The target is limonene-1,2-epoxide hydrolase from Nocardia seriolae.

Target sequence: MSTTPETRTVIENYIRAMLARFDTTAPITQEVHGVLADGDRAVAEWTTRATTAAGEEYVNDVVITFRVTGGRIAEAREHFDTAYAARLLFNAG

Starting binder sequence: QSVVRVLRFPDGVSPETAVLARLLVFMDRYENGEPFDDVEVEAADADADEDDPEIREFLRRLFR

Computed backbone of the complex, before any changes:
């Protein structure tokens, strides 16, 4: 369905949209490490950095794999340290 | 320990919509404490031209 160059472009646009969204919200930074694409599949990797409301440093590495169909994203599979995120962001429950 | 969250978009979505959908799922997990394996996002490609103040407020409550 999607070629490697088309897939890479879609994911690069995903990264651009992600960066733009966080640029206007809170002082949260995303350090992008790379984008790989092969056929209709791709992988993006970045590190999210922020300061929690309690003043603690939040640093979490994120990997998302994608399937792209017809220039559009059909699936996103998100991997990150959810226990760490829960502890720092959600653990006051 | 990592957990895979899978968002599926039956008709495909733009990159911008996929970013928004990811944030909405993150917010929903936080507020409800429930996993979102194989989440199907039907309205994600609907126009999200309005800035979502709920997501913005949510992120500001988590981060400085």
């Amino acid at each position: 369905m999607s070629t490697t160059p088309e897939t890479r472009t879609v994911i690069e646009n995903y990264i651009r949209a992600m960066l733009a969204r966080f640029d206007t919200t809170a002082p949260i930074t995303q350090e992008v490490h790379g984008v790989l694409a092969d056929g209709d599949r791709a992988v993006a990797e970045w590190t999210t950095r922020a300061t929690t409301a309690a003043g603690e440093e939040y640093v979490n590495d994120v990997v998302i794999t994608f399937r792209v169909t017809g220039g559009r994203i059909a699936e996103a599979r998100e991997h990150f340290d959810t226990a760490y995120a829960a502890r720092l962001l959600f653990n006051a429950g | 320990q990592s957990v895979v969250r899978v968002l599926r978009f039956p008709d495909g979505v733009s990159p911008e919509t996929a970013v928004l959908a990811r944030l909405l799922v993150f917010m929903d997990r936080y507020e409800n404490g429930e996993p979102f394996d194989d989440v199907e996002v039907e309205a994600a490609d609907a126009d999200a031209d309005e800035d979502d103040p709920e997501i913005r407020e949510f992120l500001r409550r988590l981060f400085r």

Every structure and binding outcome here is a computed prediction, and nothing has been measured.

In the starting binder, S2 hydrogen-bonds to the target's F80 backbone, F9 lies against its I73 and A74, D51 grazes its R21, and F63 nestles among its I28, A50, Y58 and L89. Does S2K/F9I/D51Y/F63G reduce predicted binding?

Yes, sharply, and no reliable pose emerges. Shrinking two aromatic side chains may remove important packing, though the four swaps cannot be judged separately. The starting binder remains the parent sequence, the best design so far.

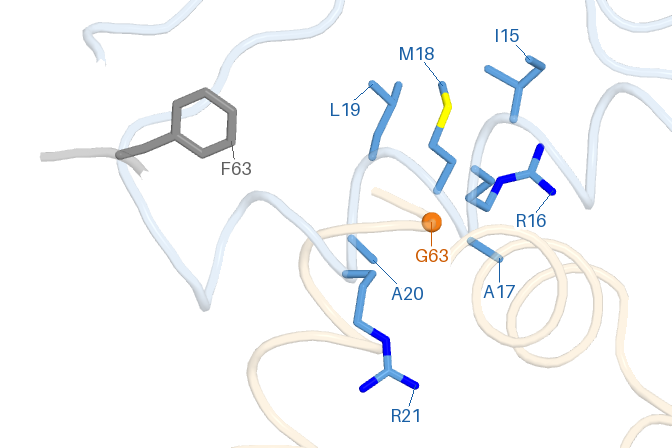
F63G, overlaid on the parent's pose near target residues I15 to R21, with the old side chain gray, the new one orange and the target's residues blue. These views use one predicted model apiece and draw its polar contacts as dashes; the discussion ignores those that don't recur across predictions.

The binder's V3 skims the target around F80, V4 rests on the target's R77 and H79, and L7 and R64 form backbone hydrogen bonds with its A76 and T51. How would you characterise the outcome of V3Y/V4R/L7V/R64N?

Predicted binding is severely impaired, and the variant cannot be placed with confidence. One possible cause is that V4R puts a positive charge beside the target's R77.

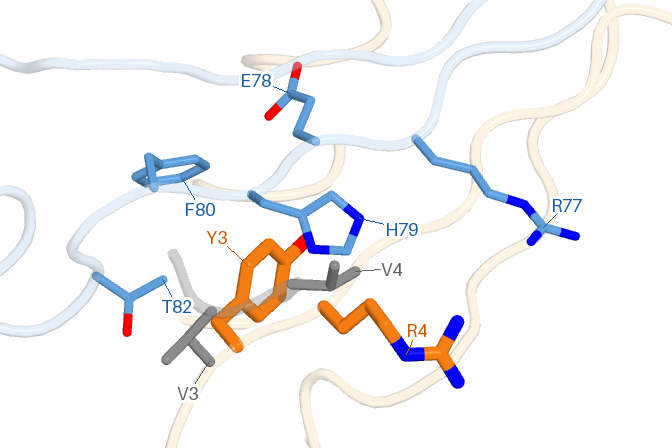
V4R and V3Y beside the target's R77, E78, H79, F80 and T82.

Binder residues L7, V13 and R64 pair through their backbones with the target's A76, I73 and T51, while L20 brushes its R21. What is the verdict on L7G/V13M/L20A/R64S: tighter, looser or the same?

Much looser in the prediction, with no dependable pose. Flexible glycine at position 7 could weaken the binder's strand, but any of these swaps might contribute.

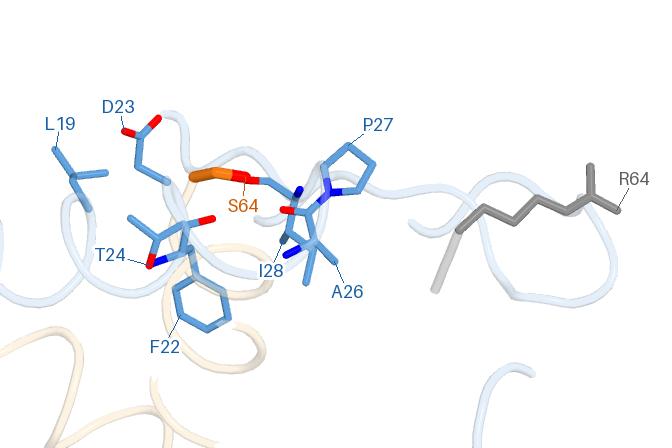
R64S, overlaid on the parent's pose near the target's L19, F22, D23, T24 and I28.

F36 sits in a binder loop without lasting contact with the target. If we swap in F36L, does the binder hold on any differently?

Yes, it is predicted to hold on better. L36 settles against T82, A85, A86 and F90 on a target helix. The smaller, branched side chain probably fits this largely nonpolar patch more easily than a rigid ring. This variant becomes the parent sequence.

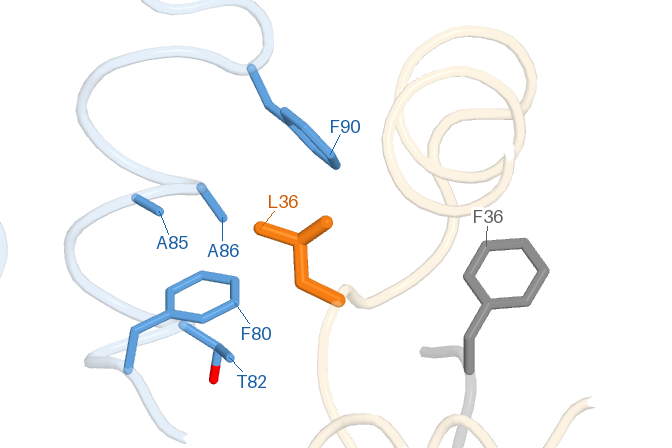
F36L by the target's F80, T82, A85, A86 and F90, with the parent overlaid on the variant's pose.

The binder's L7 pairs with the target's A76, F26 grazes its F80 and L89, and R64 hydrogen-bonds to its T51 and A53. Compared with the parent sequence, does L7F/F26I/R64F improve binding?

No, predicted binding declines steeply. F7 keeps its backbone bond, but I26 and F64 make no lasting contact, and L36 slips off the target's T82 and A85. Losing the tail's hydrogen bonds may be part of the cost.

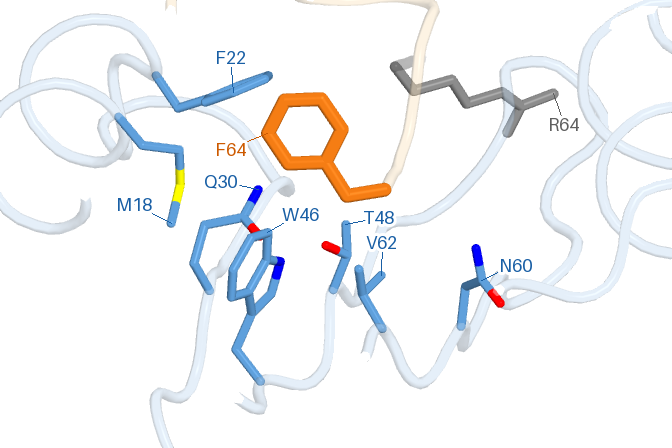
R64F near the target's M18, F22, W46, T48 and V62, with the parent overlaid on the variant's pose.

Binder Q1 is free of the target, while R5, on the first strand, forms a backbone bond and a salt bridge with the target's E78. The binder's V13 and L62 pair with the target's I73 and A53. Is the effect of Q1E/R5F/V13T/L62A on affinity positive, negative or null?

Negative, as modelled. The backbone bonds survive, and E1 only skims the target. F5 cannot form the salt bridge, and the binder's R8 loses its own with the target's E75, so the strand may be less firmly held.

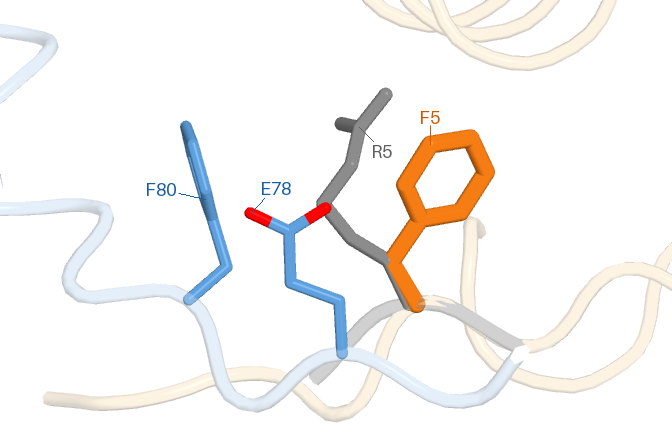
R5F beside the target's E78 and F80.

V19, on the binder's first helix, lies against the target's Y14, A17, M18 and R21. Binder E34 grazes the target's F90, and T17 and A44 make no lasting contact. Does T17D/V19E/E34L/A44K reduce predicted binding?

No, it increases it. E19 keeps valine's packing and adds a salt bridge to the target's R21, whose backbone also gains a hydrogen bond from binder R56. The other swaps add no contacts of their own, making the charge pair a plausible but unproven explanation. All four pass into the parent sequence.

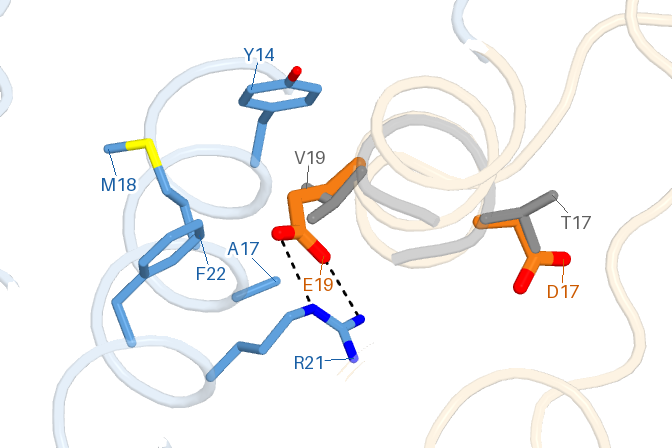
V19E and T17D near the target's Y14, A17, M18, R21 and F22.

The binder's R5 bridges to the target's E78, L23 leans on its R21 and F22, and V13 and R64 pair with its I73 and T51. How does R5K/V13I/L23H/R64E fare?

Predicted binding is badly impaired, leaving no trustworthy pose. The first two swaps are conservative, so suspicion falls more on the polar histidine in a packing position or the charge reversal at the tail.

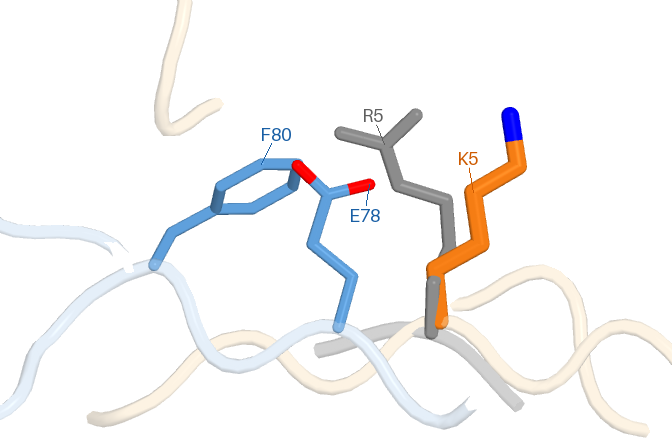
R5K beside the target's E78 and F80.

R56, on the binder's second helix, hydrogen-bonds to the target's T24, T25 and R21 backbone. Binder V13 pairs with the target's I73, and E16 and D37 touch its A17 and T82. Is V13R/E16L/D37N/R56E tighter, looser or the same?

Far looser by prediction, without a convincing pose. Glutamate cannot donate arginine's side-chain hydrogen bonds, which may matter, although three other swaps cloud the picture.

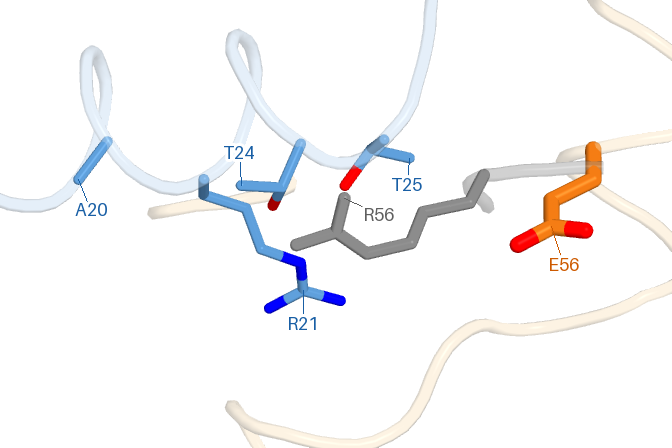
R56E near the target's A20, R21, T24 and T25.

Binder R5 engages the target's E78 and F80, F26 brushes its L89 and F90, and Y30 rests on that same F90. If we swap in R5I/F26Y/Y30H, does the hold change?

Yes, the modelled hold weakens. I5 keeps the backbone bond and F80 packing but gives up the salt bridge. Neither Y26 nor H30 stays in contact, suggesting that this combination covers the target's nonpolar L89 and F90 poorly.

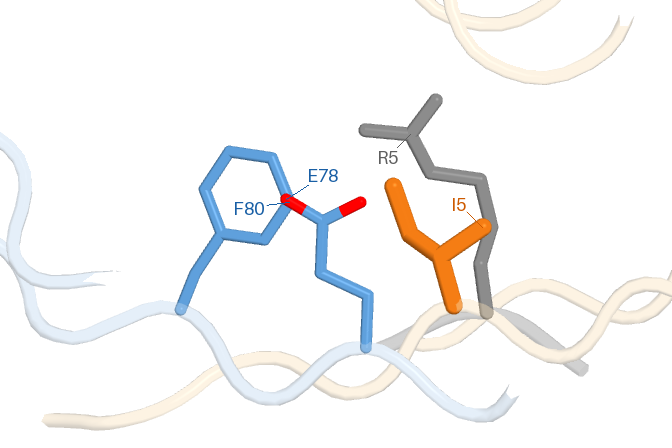
R5I beside the target's E78 and F80.

The binder's R5 and E19 form salt bridges with the target's E78 and R21, L23 touches its R21 and F22, and L34 grazes its F90. Does R5K/E19V/L23F/L34E improve on the parent sequence?

No, predicted binding declines. K5 preserves its salt bridge but leaves the target's F80, while F23 and E34 keep their predecessors' contacts. V19 loses the bridge to the target's R21, and binder R56 loses its bond there too. This supports a role for glutamate at 19 without isolating it.

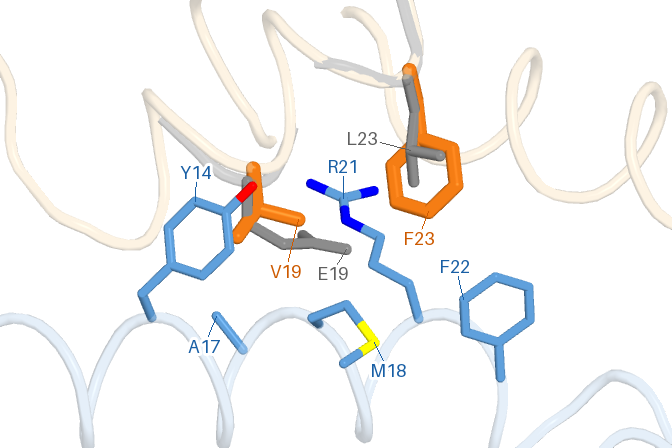
E19V and L23F near the target's Y14, A17, M18, R21 and F22.

Just before the binder's strand, V3 lies on the target's R77 and H79. Binder R5 engages the target's E78 and F80, and Y30 touches its F90. Is the effect of V3P/R5I/Y30H positive, negative or null?

Positive for predicted affinity. P3 makes a backbone hydrogen bond with the target's F80 and touches its T82. I5 packs against F80, and H30 hydrogen-bonds to the target's L89 backbone while resting on F90.

R5I and Y30H also appeared in a weaker variant, so having P3, keeping F26, or both makes the difference. Proline may steady the start of the strand, and the salt bridge at position 5 appears dispensable here. This variant is the new parent sequence.

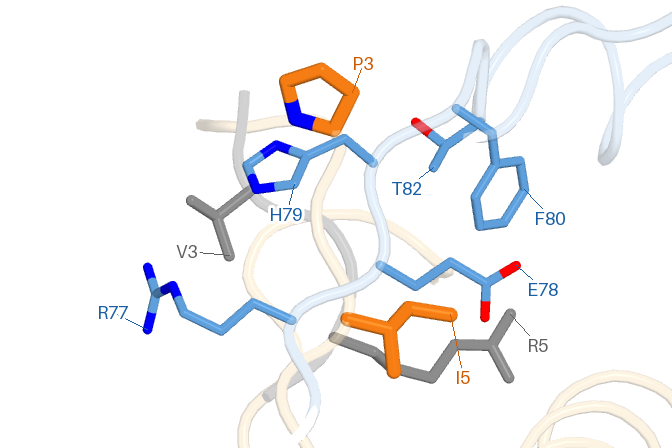
R5I and V3P along the target's R77, E78, H79, F80 and T82.

L62, ending the binder's second helix, makes a backbone hydrogen bond with the target's A53. Does L62W reduce predicted binding?

Yes, greatly. W62 keeps that bond and reaches the target's L89 and F90, but binder F26 loses F90, and L23 and P3 leave the target's F22 and T82. The bulky ring probably displaces neighbours that already fit well.

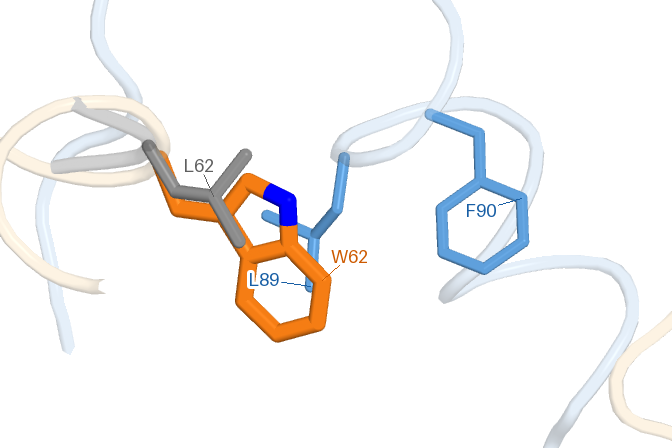
L62W beside the target's L89 and F90.

Binder G12 skims the target's R72 and I73, F26 sits on its L89 and F90, and D52 bridges to its R21. How would you describe the outcome of G12A/F26Y/D52E?

Predicted binding is impaired. A12 gains contacts with the target's R72 and A74, and E52 retains the salt bridge. Y26 hydrogen-bonds to the target's E78 and packs against F80, abandoning L89 and F90, while binder H30 loses its bond to L89. The new contacts may not repay those losses.

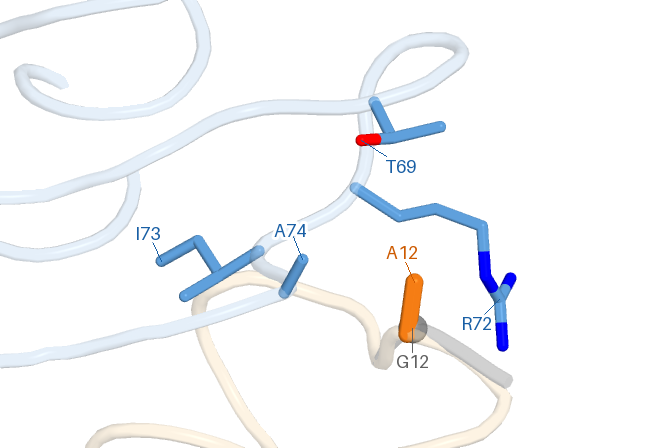
G12A near the target's T69, R72, I73 and A74.

With binder G12 and F26 placed as before, and R56 hydrogen-bonded to the target's R21, T24 and T25, is G12A/F26Y/R56D tighter, looser or the same?

Looser, according to the prediction. A12 and Y26 repeat their new contacts, while the short D56 only grazes the target's T25. Although aspartate removes a like-charge pairing with the target's R21, the lost hydrogen bonds may count for more. The accompanying swaps leave that uncertain.

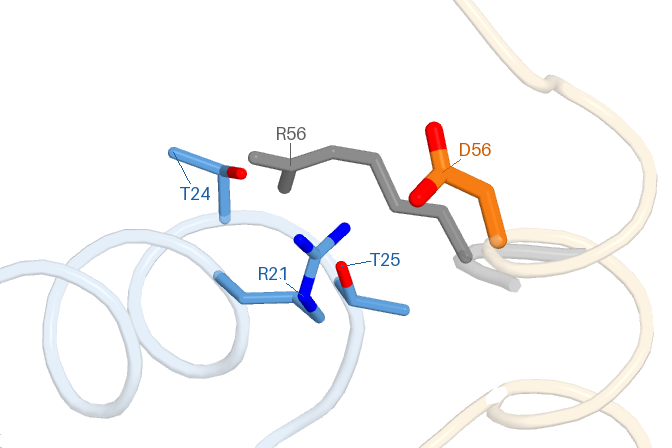
R56D near the target's R21, T24 and T25.

L7, midway along the binder's strand, pairs with the target's A76 through its backbone. If we swap in L7F alone, does the binder hold on any differently?

Yes, it is expected to lose some hold. F7 keeps the bond and adds packing against A76, but binder P3 and R8 lose packing with the target's T82 and E75. The larger ring may nudge the strand out of position.

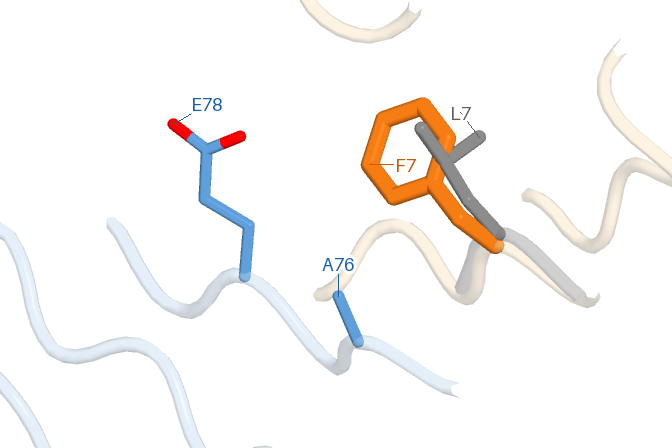
L7F beside the target's A76 and E78.

F63, in the binder's tail, is surrounded by the target's I28, A50, T51, Y58 and L89. Compared with the parent sequence, does F63G improve binding?

No, predicted binding falls drastically. G63 merely brushes the target's P27 and I28, and the binder's L23 and H30 also lose contacts. This single swap suggests that the ring is a major hydrophobic anchor, and its loss could explain much of the first variant's result.

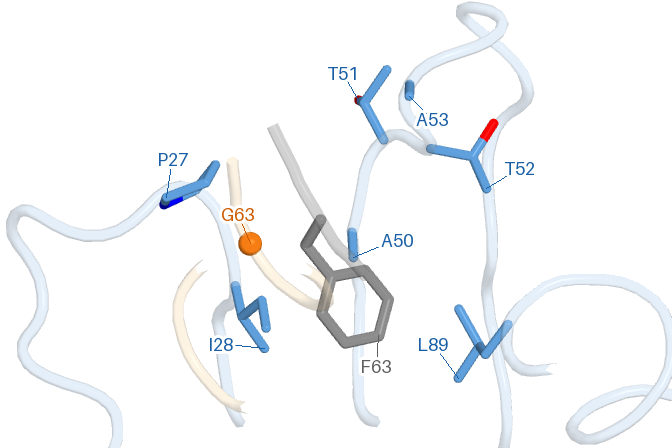
F63G near the target's P27, I28, A50, T51, T52, A53 and L89.

The best design overall is V3P/R5I/T17D/V19E/Y30H/E34L/F36L/A44K, with a confidently modelled interface and far better predicted binding than the starting binder.

Final binder sequence: QSPVIVLRFPDGVSPEDAELARLLVFMDRHENGLPLDDVEVEAKDADADEDDPEIREFLRRLFR

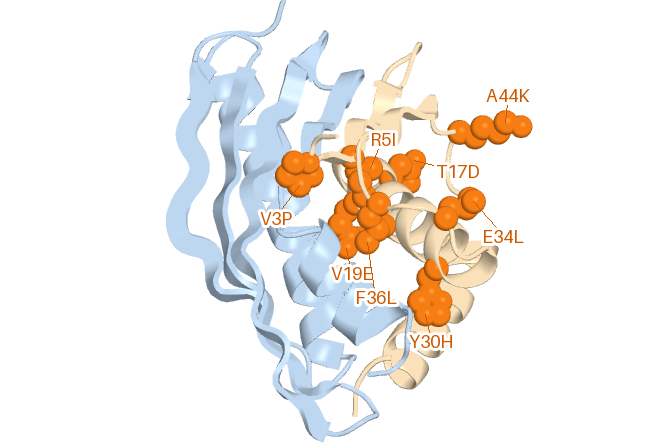
The final complex, with the target pale blue, the binder pale orange and side chains that differ from the start shown as orange spheres.

What does this target want from a binder?

The predictions favor backbone pairing along the target's R72 to F80, supplied by binder residues 3 to 13, and a tail bonded to its T51 and A53. Single swaps give the clearest preferences: phenylalanine over glycine at binder position 63, leucine over phenylalanine at 36 and 7, and leucine over tryptophan at 62.

Combined swaps more tentatively favor proline at binder position 3 with isoleucine at 5, and phenylalanine at 26 with histidine at 30 over the target's L89 and F90. They also favor glutamate at 19 facing the target's R21, and arginine at 56 bonding to its T24 and T25. Every variant replacing binder R64 or introducing Y26 is predicted to bind worse, though neither change is tested alone. Above all, the predictions argue against removing the binder's F63 anchor or adding bulk that gains local contacts while unseating its neighbours.